Target sequence: MDEKLNSSNKPIIVRRFIVSGKVQGVFFRTSTREQALSRNLSGYAKNLHSGQVEVLAQGDPELIEELFQWLHLGPKLARVDSVIEVGAGCELELEGFKIF

Starting binder sequence: EDVDELIEKYKDSSFEEQLEAYVKFAKENRLSRQKFIDLMAIVAHKHKGKRRGAKEAIRRAFEELGLDDEVLEDFIRDMDEDLGFDEEEEEEED

In silico complex, binder last:
């Protein structure tokens, strides 16, 4: 059954996504950070050598889900072909949202 | 707010005309931060590497909208890294 997650003491989780498409050179990282900060999420957005963008988000599960849905749209100049969730590891003490 | 008509109207305008029109529209319609970022991205991408002082003009546009915080620095960094803006470079000169 369940812990006491019904209280105001919600869990903090980490999720990691790989965004593919025309997502570099289109201000994707700047926009992702804006979306994440507006939801009080920490983590980072990183340009990968493959041409993809890696996004790691830490915070409220429902707000991470909102960010995940936004990643499928992206900023106006982007063309997002896919967003795939991958293993997150243990990145639990992130402060703020960074761009690499 | 749908910015597609604005973008089409000024798609062939000079850097200054396009930037001024987008900033005015953003203020008058109280555009979200993300929509303003989208408009600035369109200006920067359309005129990439072509205009001396483009980064300073964009900095002033963000400041005018009250967005001269970390999002501006992220944006300027993306202009340099992804679009090849360099204040020392005069790329389109013959």
């Amino acid at each position: 059954m369940d812990e006491k997650l019904n209280s105001s003491n919600k869990p903090i989780i980490v999720r990691r996504f790989i965004v593919s498409g025309k997502v570099q050179g289109v201000f994707f990282r700047t926009s992702t950070r804006e979306q994440a900060l507006s939801r009080n999420l920490s983590g980072y957005a990183k340009n990968l050598h493959s041409g993809q963008v890696e996004v790691l988000a830490q915070g409220d599960p429902e707000l991470i889900e909102e960010l995940f849905q936004w990643l499928h749209l992206g900023p106006k100049l982007a063309r997002v072909d896919s967003v795939i969730e991958v293993g997150a590891g243990c990145e639990l003490e992130l402060e703020g949202f960074k761009i690499f | 707010e749908d910015v597609d008509e604005l973008i089409e109207k000024y798609k062939d305008s000079s850097f200054e005309e396009q930037l001024e029109a987008y900033v005015k529209f953003a203020k008058e319609n109280r555009l979200s931060r993300q929509k303003f970022i989208d408009l600035m991205a369109i200006v920067a991408h359309k005129h990439k590497g072509k205009r001396r002082g483009a980064k300073e003009a964009i900095r002033r546009a963000f400041e005018e909208l009250g967005l001269d915080d970390e999002v501006l620095e992220d944006f300027i960094r993306d202009m340099d890294e992804d679009l090849g803006f360099d204040e020392e470079e005069e790329e389109e000169e013959d």

The target was an acylphosphatase from Gammaproteobacteria, and the binder a helical minibinder of 94 residues. The site comprised a target loop bearing Gly25 and Phe27, the following helix from Arg29 to Gln35, a second loop bearing Lys76 and Leu77, and the strand residue Ile99. The binder met it mainly with helices 3 and 5, while helix 1 reached target Lys76. All structures and effects on binding described here were computed predictions, not laboratory measurements. Every edit was made in the binder, and each round was compared with the working design, the best found up to that point.

Round 1 tested A41K in helix 3, where the alanine lay against target Phe27. Predicted binding was much weaker, and the complex could not be modelled with confidence. A long, charged lysine probably could not be accommodated so close to the aromatic ring.

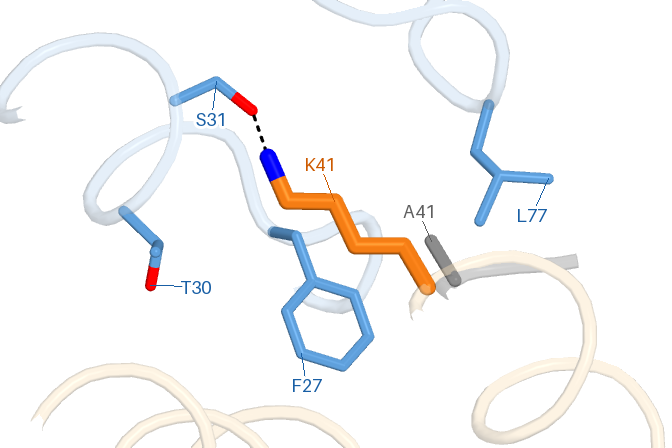
A41K with target Phe27, Thr30, Ser31 and Leu77; close-ups show the old side chain in gray, the new one in orange and target residues in blue. Only one of the repeated predictions is pictured each time, with dashes for its possible hydrogen bonds; the text goes by what most predictions agree on, which may be fewer bonds.

In round 2, A44G removed another helix 3 methyl group that touched target Phe27. The edit was computed to be unfavorable. Glycine made no persistent contact with the target, suggesting that even this small nonpolar contact mattered, although glycine may also have loosened the helix.

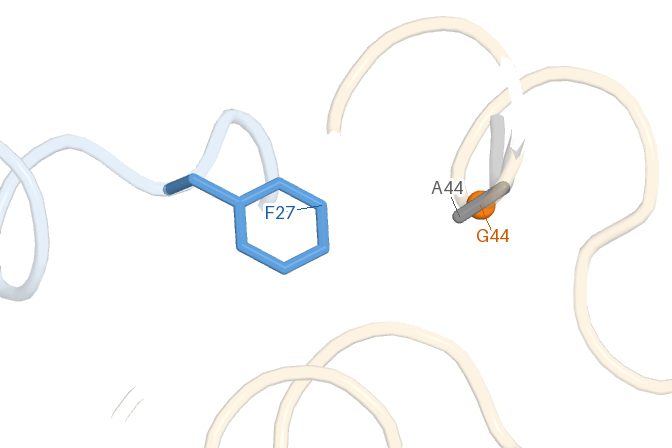
A44G beside target Phe27.

Round 3 introduced E81Y in helix 5, replacing a glutamate that formed a salt bridge with target Arg29. The change was predicted to be harmless but brought no gain, and it was not kept. Tyrosine found no steady partner, so this salt bridge appeared dispensable, perhaps because binder Asp78 and Asp82 also paired with the same arginine.

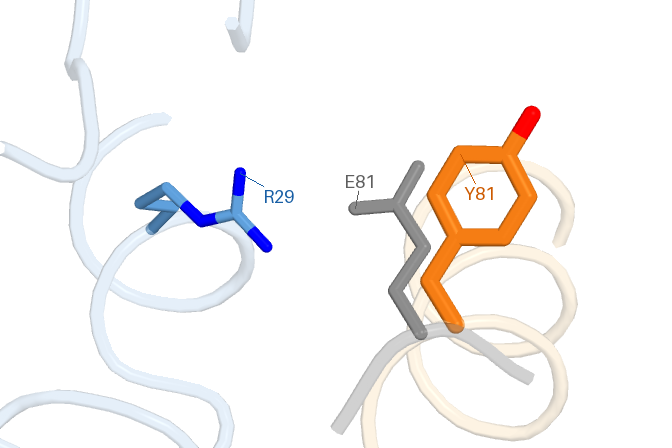
E81Y beside target Arg29.

Round 4 combined D4E/I37Q/E70L. Binder Asp4 had paired with target Lys76, binder Ile37 had rested on target Glu34, and binder Glu70 had made both packing and ionic contact with target Arg33. The variant ranked far worse. The new Glu4 kept its salt bridge, whereas Gln37 and Leu70 only grazed the target. Those two losses were plausible causes, but their effects were not separated.

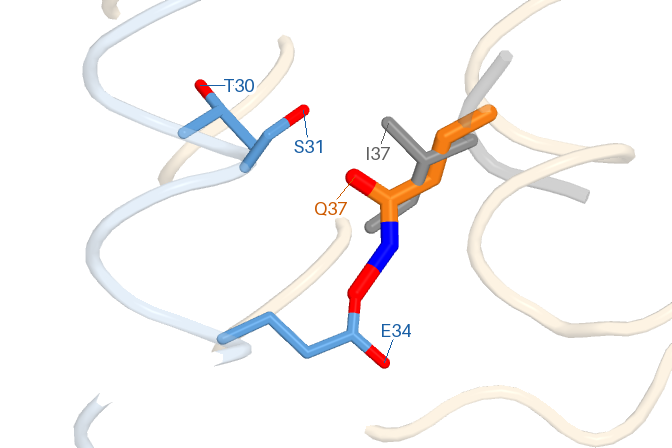
I37Q with target Thr30, Ser31 and Glu34.

In round 5, Q34I replaced a helix 3 glutamine that hydrogen-bonded to target Ser31 and Gln35. This was expected to reduce affinity sharply. Isoleucine lay against target Glu34 and Gln35 without those bonds, and binder Asp74 stopped packing against target Thr30. Losing the polar contacts while adding a rigid, β-branched side chain may have shifted the binder's seating.

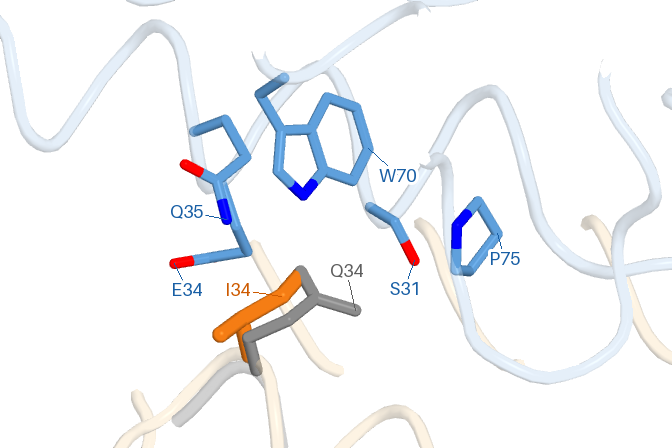
Q34I with target Ser31, Glu34, Gln35, Trp70 and Pro75.

Round 6 altered helix 5 with E70M/F75W/E81K. The two glutamates had paired with target Arg33 and Arg29, respectively, and the phenylalanine had touched target Phe27. The set was computed to be highly unfavorable, leaving no reliable binding geometry. Tryptophan may have crowded the target ring, while removing two acids and adding a lysine probably suited the arginines poorly.

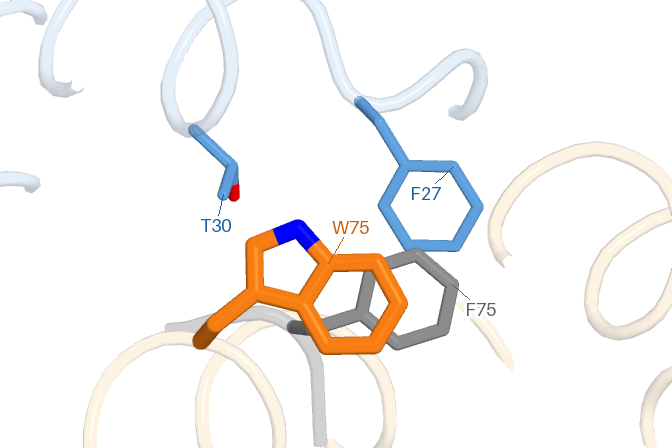
F75W with target Phe27 and Thr30.

Round 7 made the single edit D78E in helix 5. The aspartate had contacted target Phe27, formed a salt bridge with Arg29 and hydrogen-bonded to Thr30. Predicted binding was stronger, and this variant became the working design. Glutamate preserved those interactions and added packing against target Arg29 and a hydrogen bond to the Thr30 backbone. The extra methylene apparently let the carboxylate reach the start of the target helix, where exposed backbone NH groups generally welcome a negative charge.

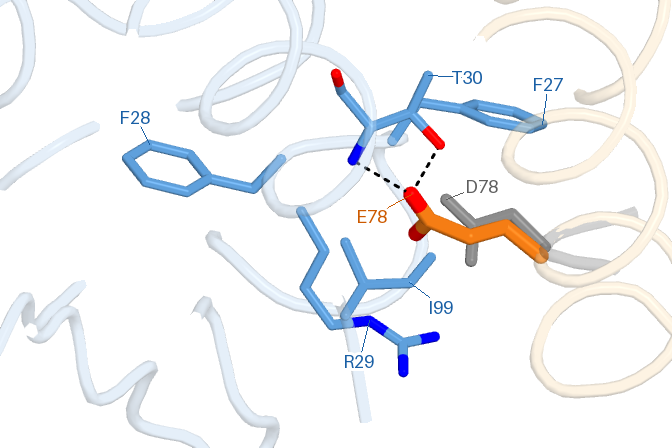
D78E with target Phe27, Phe28, Arg29, Thr30 and Ile99.

In round 8, D82I replaced a helix 5 aspartate that touched target Gly25, hydrogen-bonded to its backbone and paired with target Arg29. The variant ranked about the same and was set aside. Isoleucine retained only the packing against the glycine, while binder Glu78 gained a hydrogen bond to the backbone of target Phe27, which may have offset the lost polar contacts.

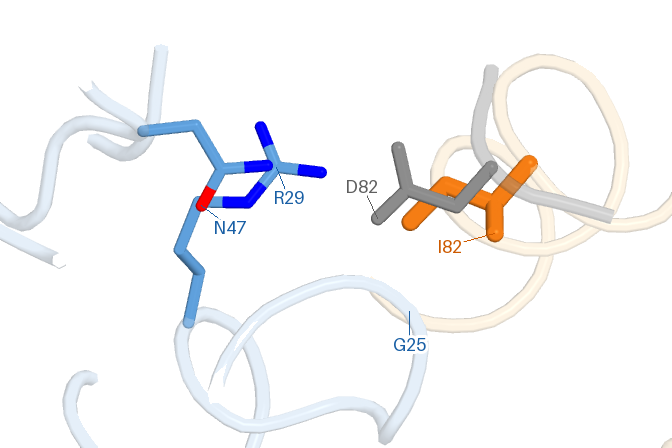
D82I with target Gly25, Arg29 and Asn47.

Round 9 tested D4R/V71A/E78R. Binder Asp4 had paired with target Lys76, binder Val71 had brushed target Thr30 and Glu34, and binder Glu78 had engaged target Phe27, Arg29 and Thr30. Together the edits were predicted to be very harmful, and the binder could not be placed reliably. Charge repulsion was a likely contributor, since two acids facing basic target residues had become arginines.

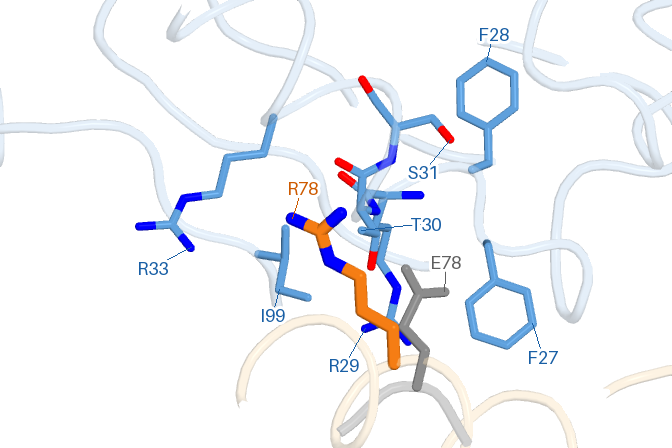
E78R, with the variant laid onto the earlier design's pose, near target Phe27, Arg29, Thr30 and Arg33.

Round 10 introduced A41L/E70S/F75Q. The alanine and phenylalanine had both contacted target Phe27, the latter also touching target Thr30, and the glutamate had paired with target Arg33. Predicted binding was far weaker, with no well-defined complex. Added bulk at position 41 and polarity at 75 could each have spoiled the pocket around the target ring, and serine offered no charge for the arginine.

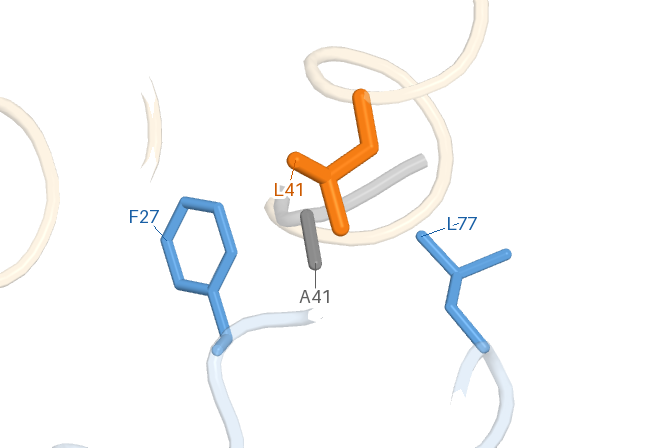
A41L with target Phe27 and Leu77.

Round 11 combined Q34L/E70D/D74A. The glutamine had bonded to target Ser31 and Gln35, and both acids had paired with target Arg33, with binder Asp74 also lying against target Thr30 and Ile99. Expected affinity was essentially unchanged, and the edits were not carried forward. Leucine packed against target Ser31 and Trp70, the shorter acid at 70 kept its salt bridge, and alanine retained packing and a backbone hydrogen bond with target Thr30. Binder Leu83 also gained contact with target Gly25. New nonpolar contacts may have balanced the lost polar ones.

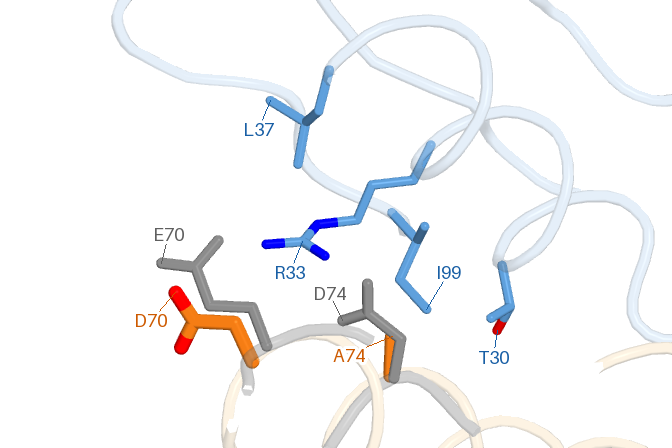
D74A and E70D with target Thr30, Arg33, Leu37 and Ile99.

In round 12, A41K/E70R/E78P changed the alanine against target Phe27, the glutamate paired with target Arg33, and the glutamate spanning target Phe27, Arg29 and Thr30. The design ranked much worse and yielded no trustworthy arrangement of the two chains. A41K had done as much alone; a reversed charge and a proline within helix 5 probably added further strain.

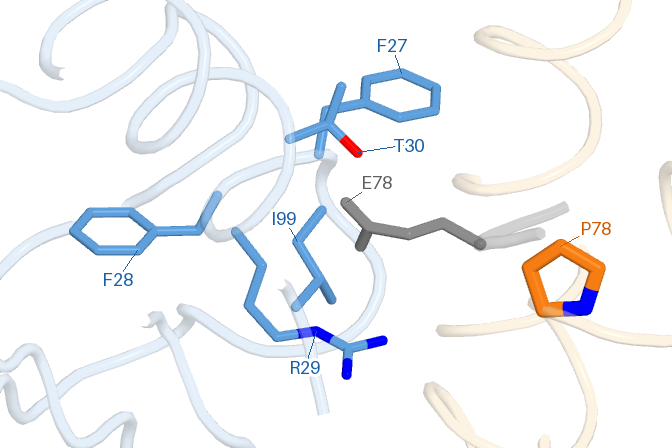
E78P with target Phe27, Phe28, Arg29, Thr30 and Ile99.

Round 13 tested I37V/I42M/E70Y at positions that had contacted target Glu34, Leu77 and Arg33, respectively. The combination was computed to be unfavorable. Valine only skimmed target Ser31, and methionine stayed on target Leu77, which binder Ala41 now also touched. Tyrosine lay across target Arg33, Glu34 and Leu37 and hydrogen-bonded to Glu34. These gains apparently did not repay the loss of the salt bridge, the packing at binder position 37 and the bond from binder Gln34 to target Gln35.

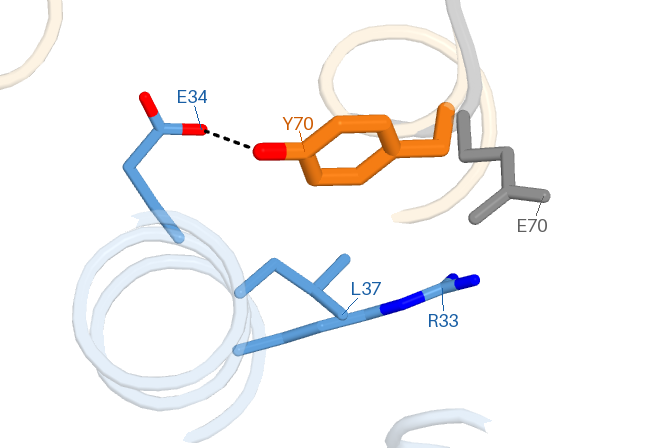
E70Y with target Arg33, Glu34 and Leu37.

Round 14 applied V71L/F75N/E81Q to helix 5. The valine had lightly touched target Thr30 and Glu34, the phenylalanine had rested on target Phe27 and Thr30, and the glutamate had paired with target Arg29. A large reduction in affinity was expected, and no dependable pose emerged. Because position 81 had already tolerated losing its charge, replacing the aromatic ring with a small amide was the leading suspect, though this was not tested alone.

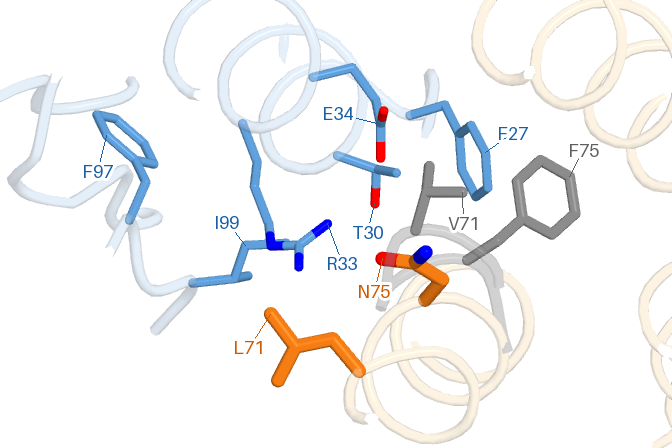
F75N and V71L with target Phe27, Thr30, Arg33, Glu34, Phe97 and Ile99.

In round 15, R33Y replaced the binder's own Arg33, in helix 3, which lay against target Glu34 and formed a salt bridge with it. Predicted binding was weaker. Tyrosine preserved the packing but not the ion pair, suggesting that the positive charge was useful here.

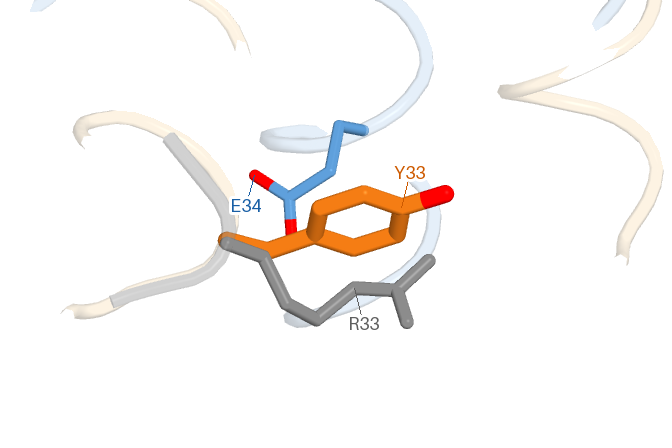
R33Y beside target Glu34.

Round 16 introduced M79R, at a helix 5 methionine in contact with target Phe27. The edit was predicted to be severely harmful, and the binder's placement became uncertain. As with lysine at position 41, a bulky charged group probably could not be buried in the nonpolar surroundings of the ring.

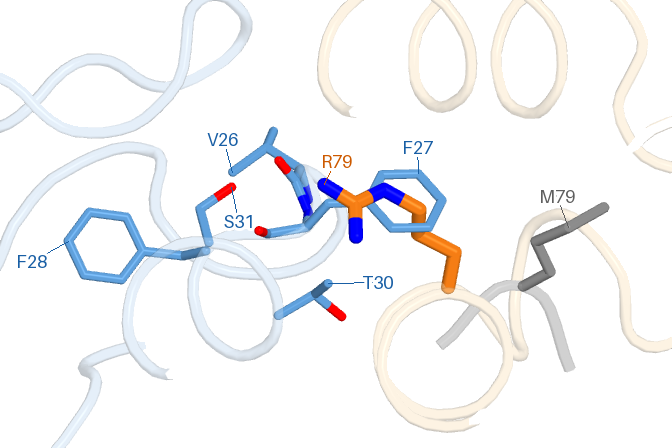
M79R, with the variant laid onto the earlier design's pose, near target Val26, Phe27, Phe28, Thr30 and Ser31.

Round 17 combined Q34S/D38T/L83F. The glutamine had bonded to target Ser31 and Gln35, the aspartate had touched target Lys76 and bonded to its backbone, and the leucine had contacted target Phe27. This variant ranked far worse. Serine bonded only to target Gln35, threonine kept only the packing, and phenylalanine still met the target ring. Binder Glu78 gained bonds to the backbone of target Phe27 and Phe28, while binder Asp74 lost its hold on target Thr30. The interface seemed to have shifted, but no single edit could be blamed.

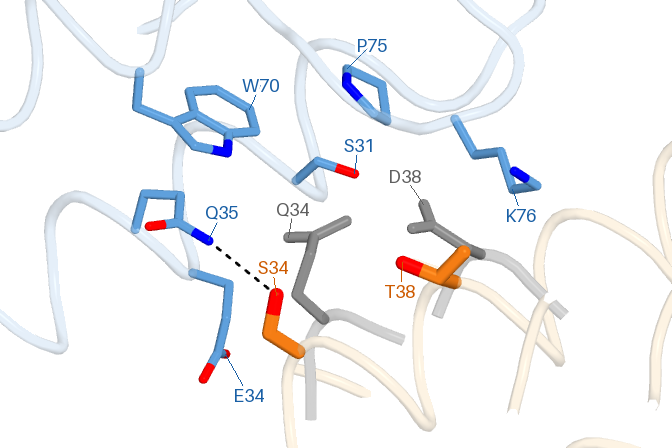
Q34S and D38T with target Ser31, Glu34, Gln35, Trp70, Pro75 and Lys76.

Round 18 tested D74A/R77K/E87A. In helix 5, the aspartate had contacted target Thr30 and Ile99 and paired with target Arg33, and the arginine had touched target Ile99. The glutamate, in a loop, had no lasting target contact. The set was expected to enhance affinity, and all three edits entered the working design. Binder Ala74 gave up the salt bridge but kept its other partners, including the backbone hydrogen bond to target Thr30. Lysine reached both target Ile99 and Phe100, and binder Ala87 remained unengaged. A closer fit against the target strand was one possible explanation, although the edits were not tested singly.

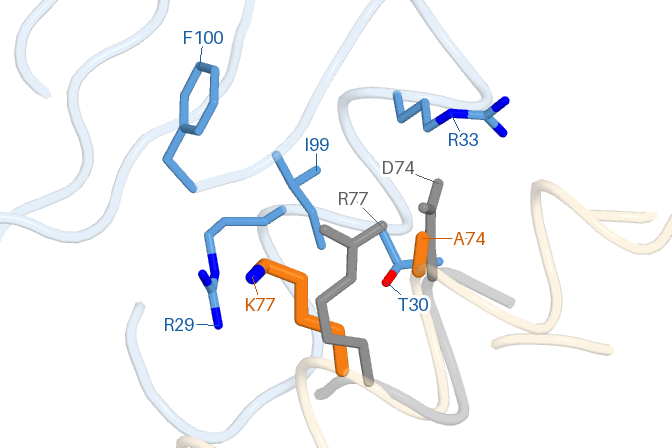
D74A and R77K with target Arg29, Thr30, Arg33, Ile99 and Phe100.

In round 19, V71L enlarged a helix 5 valine that made only glancing contact with target Thr30, Arg33 and Glu34. The edit was computed to be neutral and was not retained. Leucine touched the same residues just as lightly, and binder Ala74 lost its packing against target Thr30 at no evident cost. This tolerance pointed further toward F75N as the likely problem in round 14.

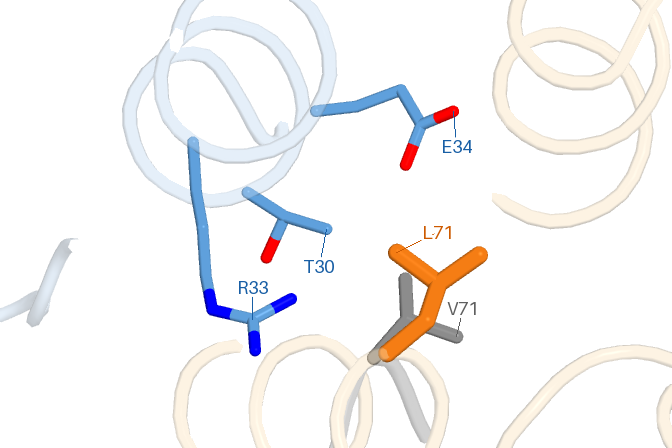
V71L with target Thr30, Arg33 and Glu34.

The best design overall carried D74A/R77K/D78E/E87A. It ranked far better than the starting binder, and its interface was predicted with confidence.

Final binder sequence: EDVDELIEKYKDSSFEEQLEAYVKFAKENRLSRQKFIDLMAIVAHKHKGKRRGAKEAIRRAFEELGLDDEVLEAFIKEMDEDLGFDAEEEEEED

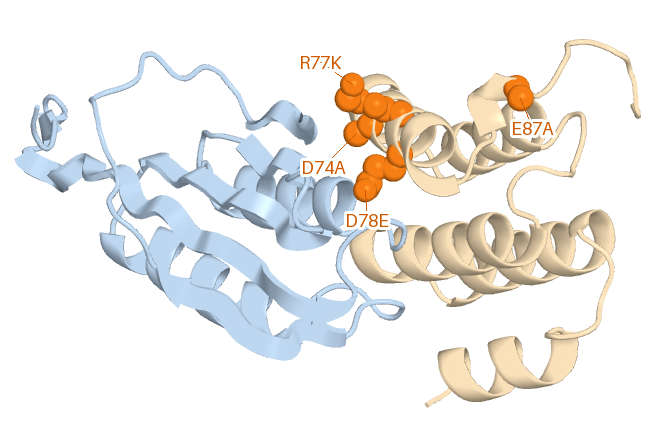
The whole final complex, with the target in pale blue, the binder in pale orange and the side chains of D74A/R77K/D78E/E87A as orange spheres.

Taken together, the predictions favored a snug nonpolar pocket for target Phe27, formed by small alanines at binder positions 41 and 44 and the larger Phe75, Met79 and Leu83. Beside it, they preferred glutamate to aspartate at binder position 78, where it reached both target Arg29 and the Thr30 backbone. On helix 3, they favored arginine at 33 opposite target Glu34 and glutamine at 34 opposite target Ser31 and Gln35, although leucine at 34 was tolerated in one combination. The best design also retained binder Ile37, Asp38 and an acid at 70, whose individual contributions were not isolated, and binder Ala74, Lys77 and Ala87 were favored as a group.

Binder positions 71, 81 and 82 each accepted a substitution with little predicted effect, so not every salt bridge appeared necessary. The predictions argued against long, positively charged residues at 41 or 79, glycine at 44, isoleucine at 34 and tyrosine at 33. They also disfavored every combination that replaced binder Phe75 or put arginine or proline at 78.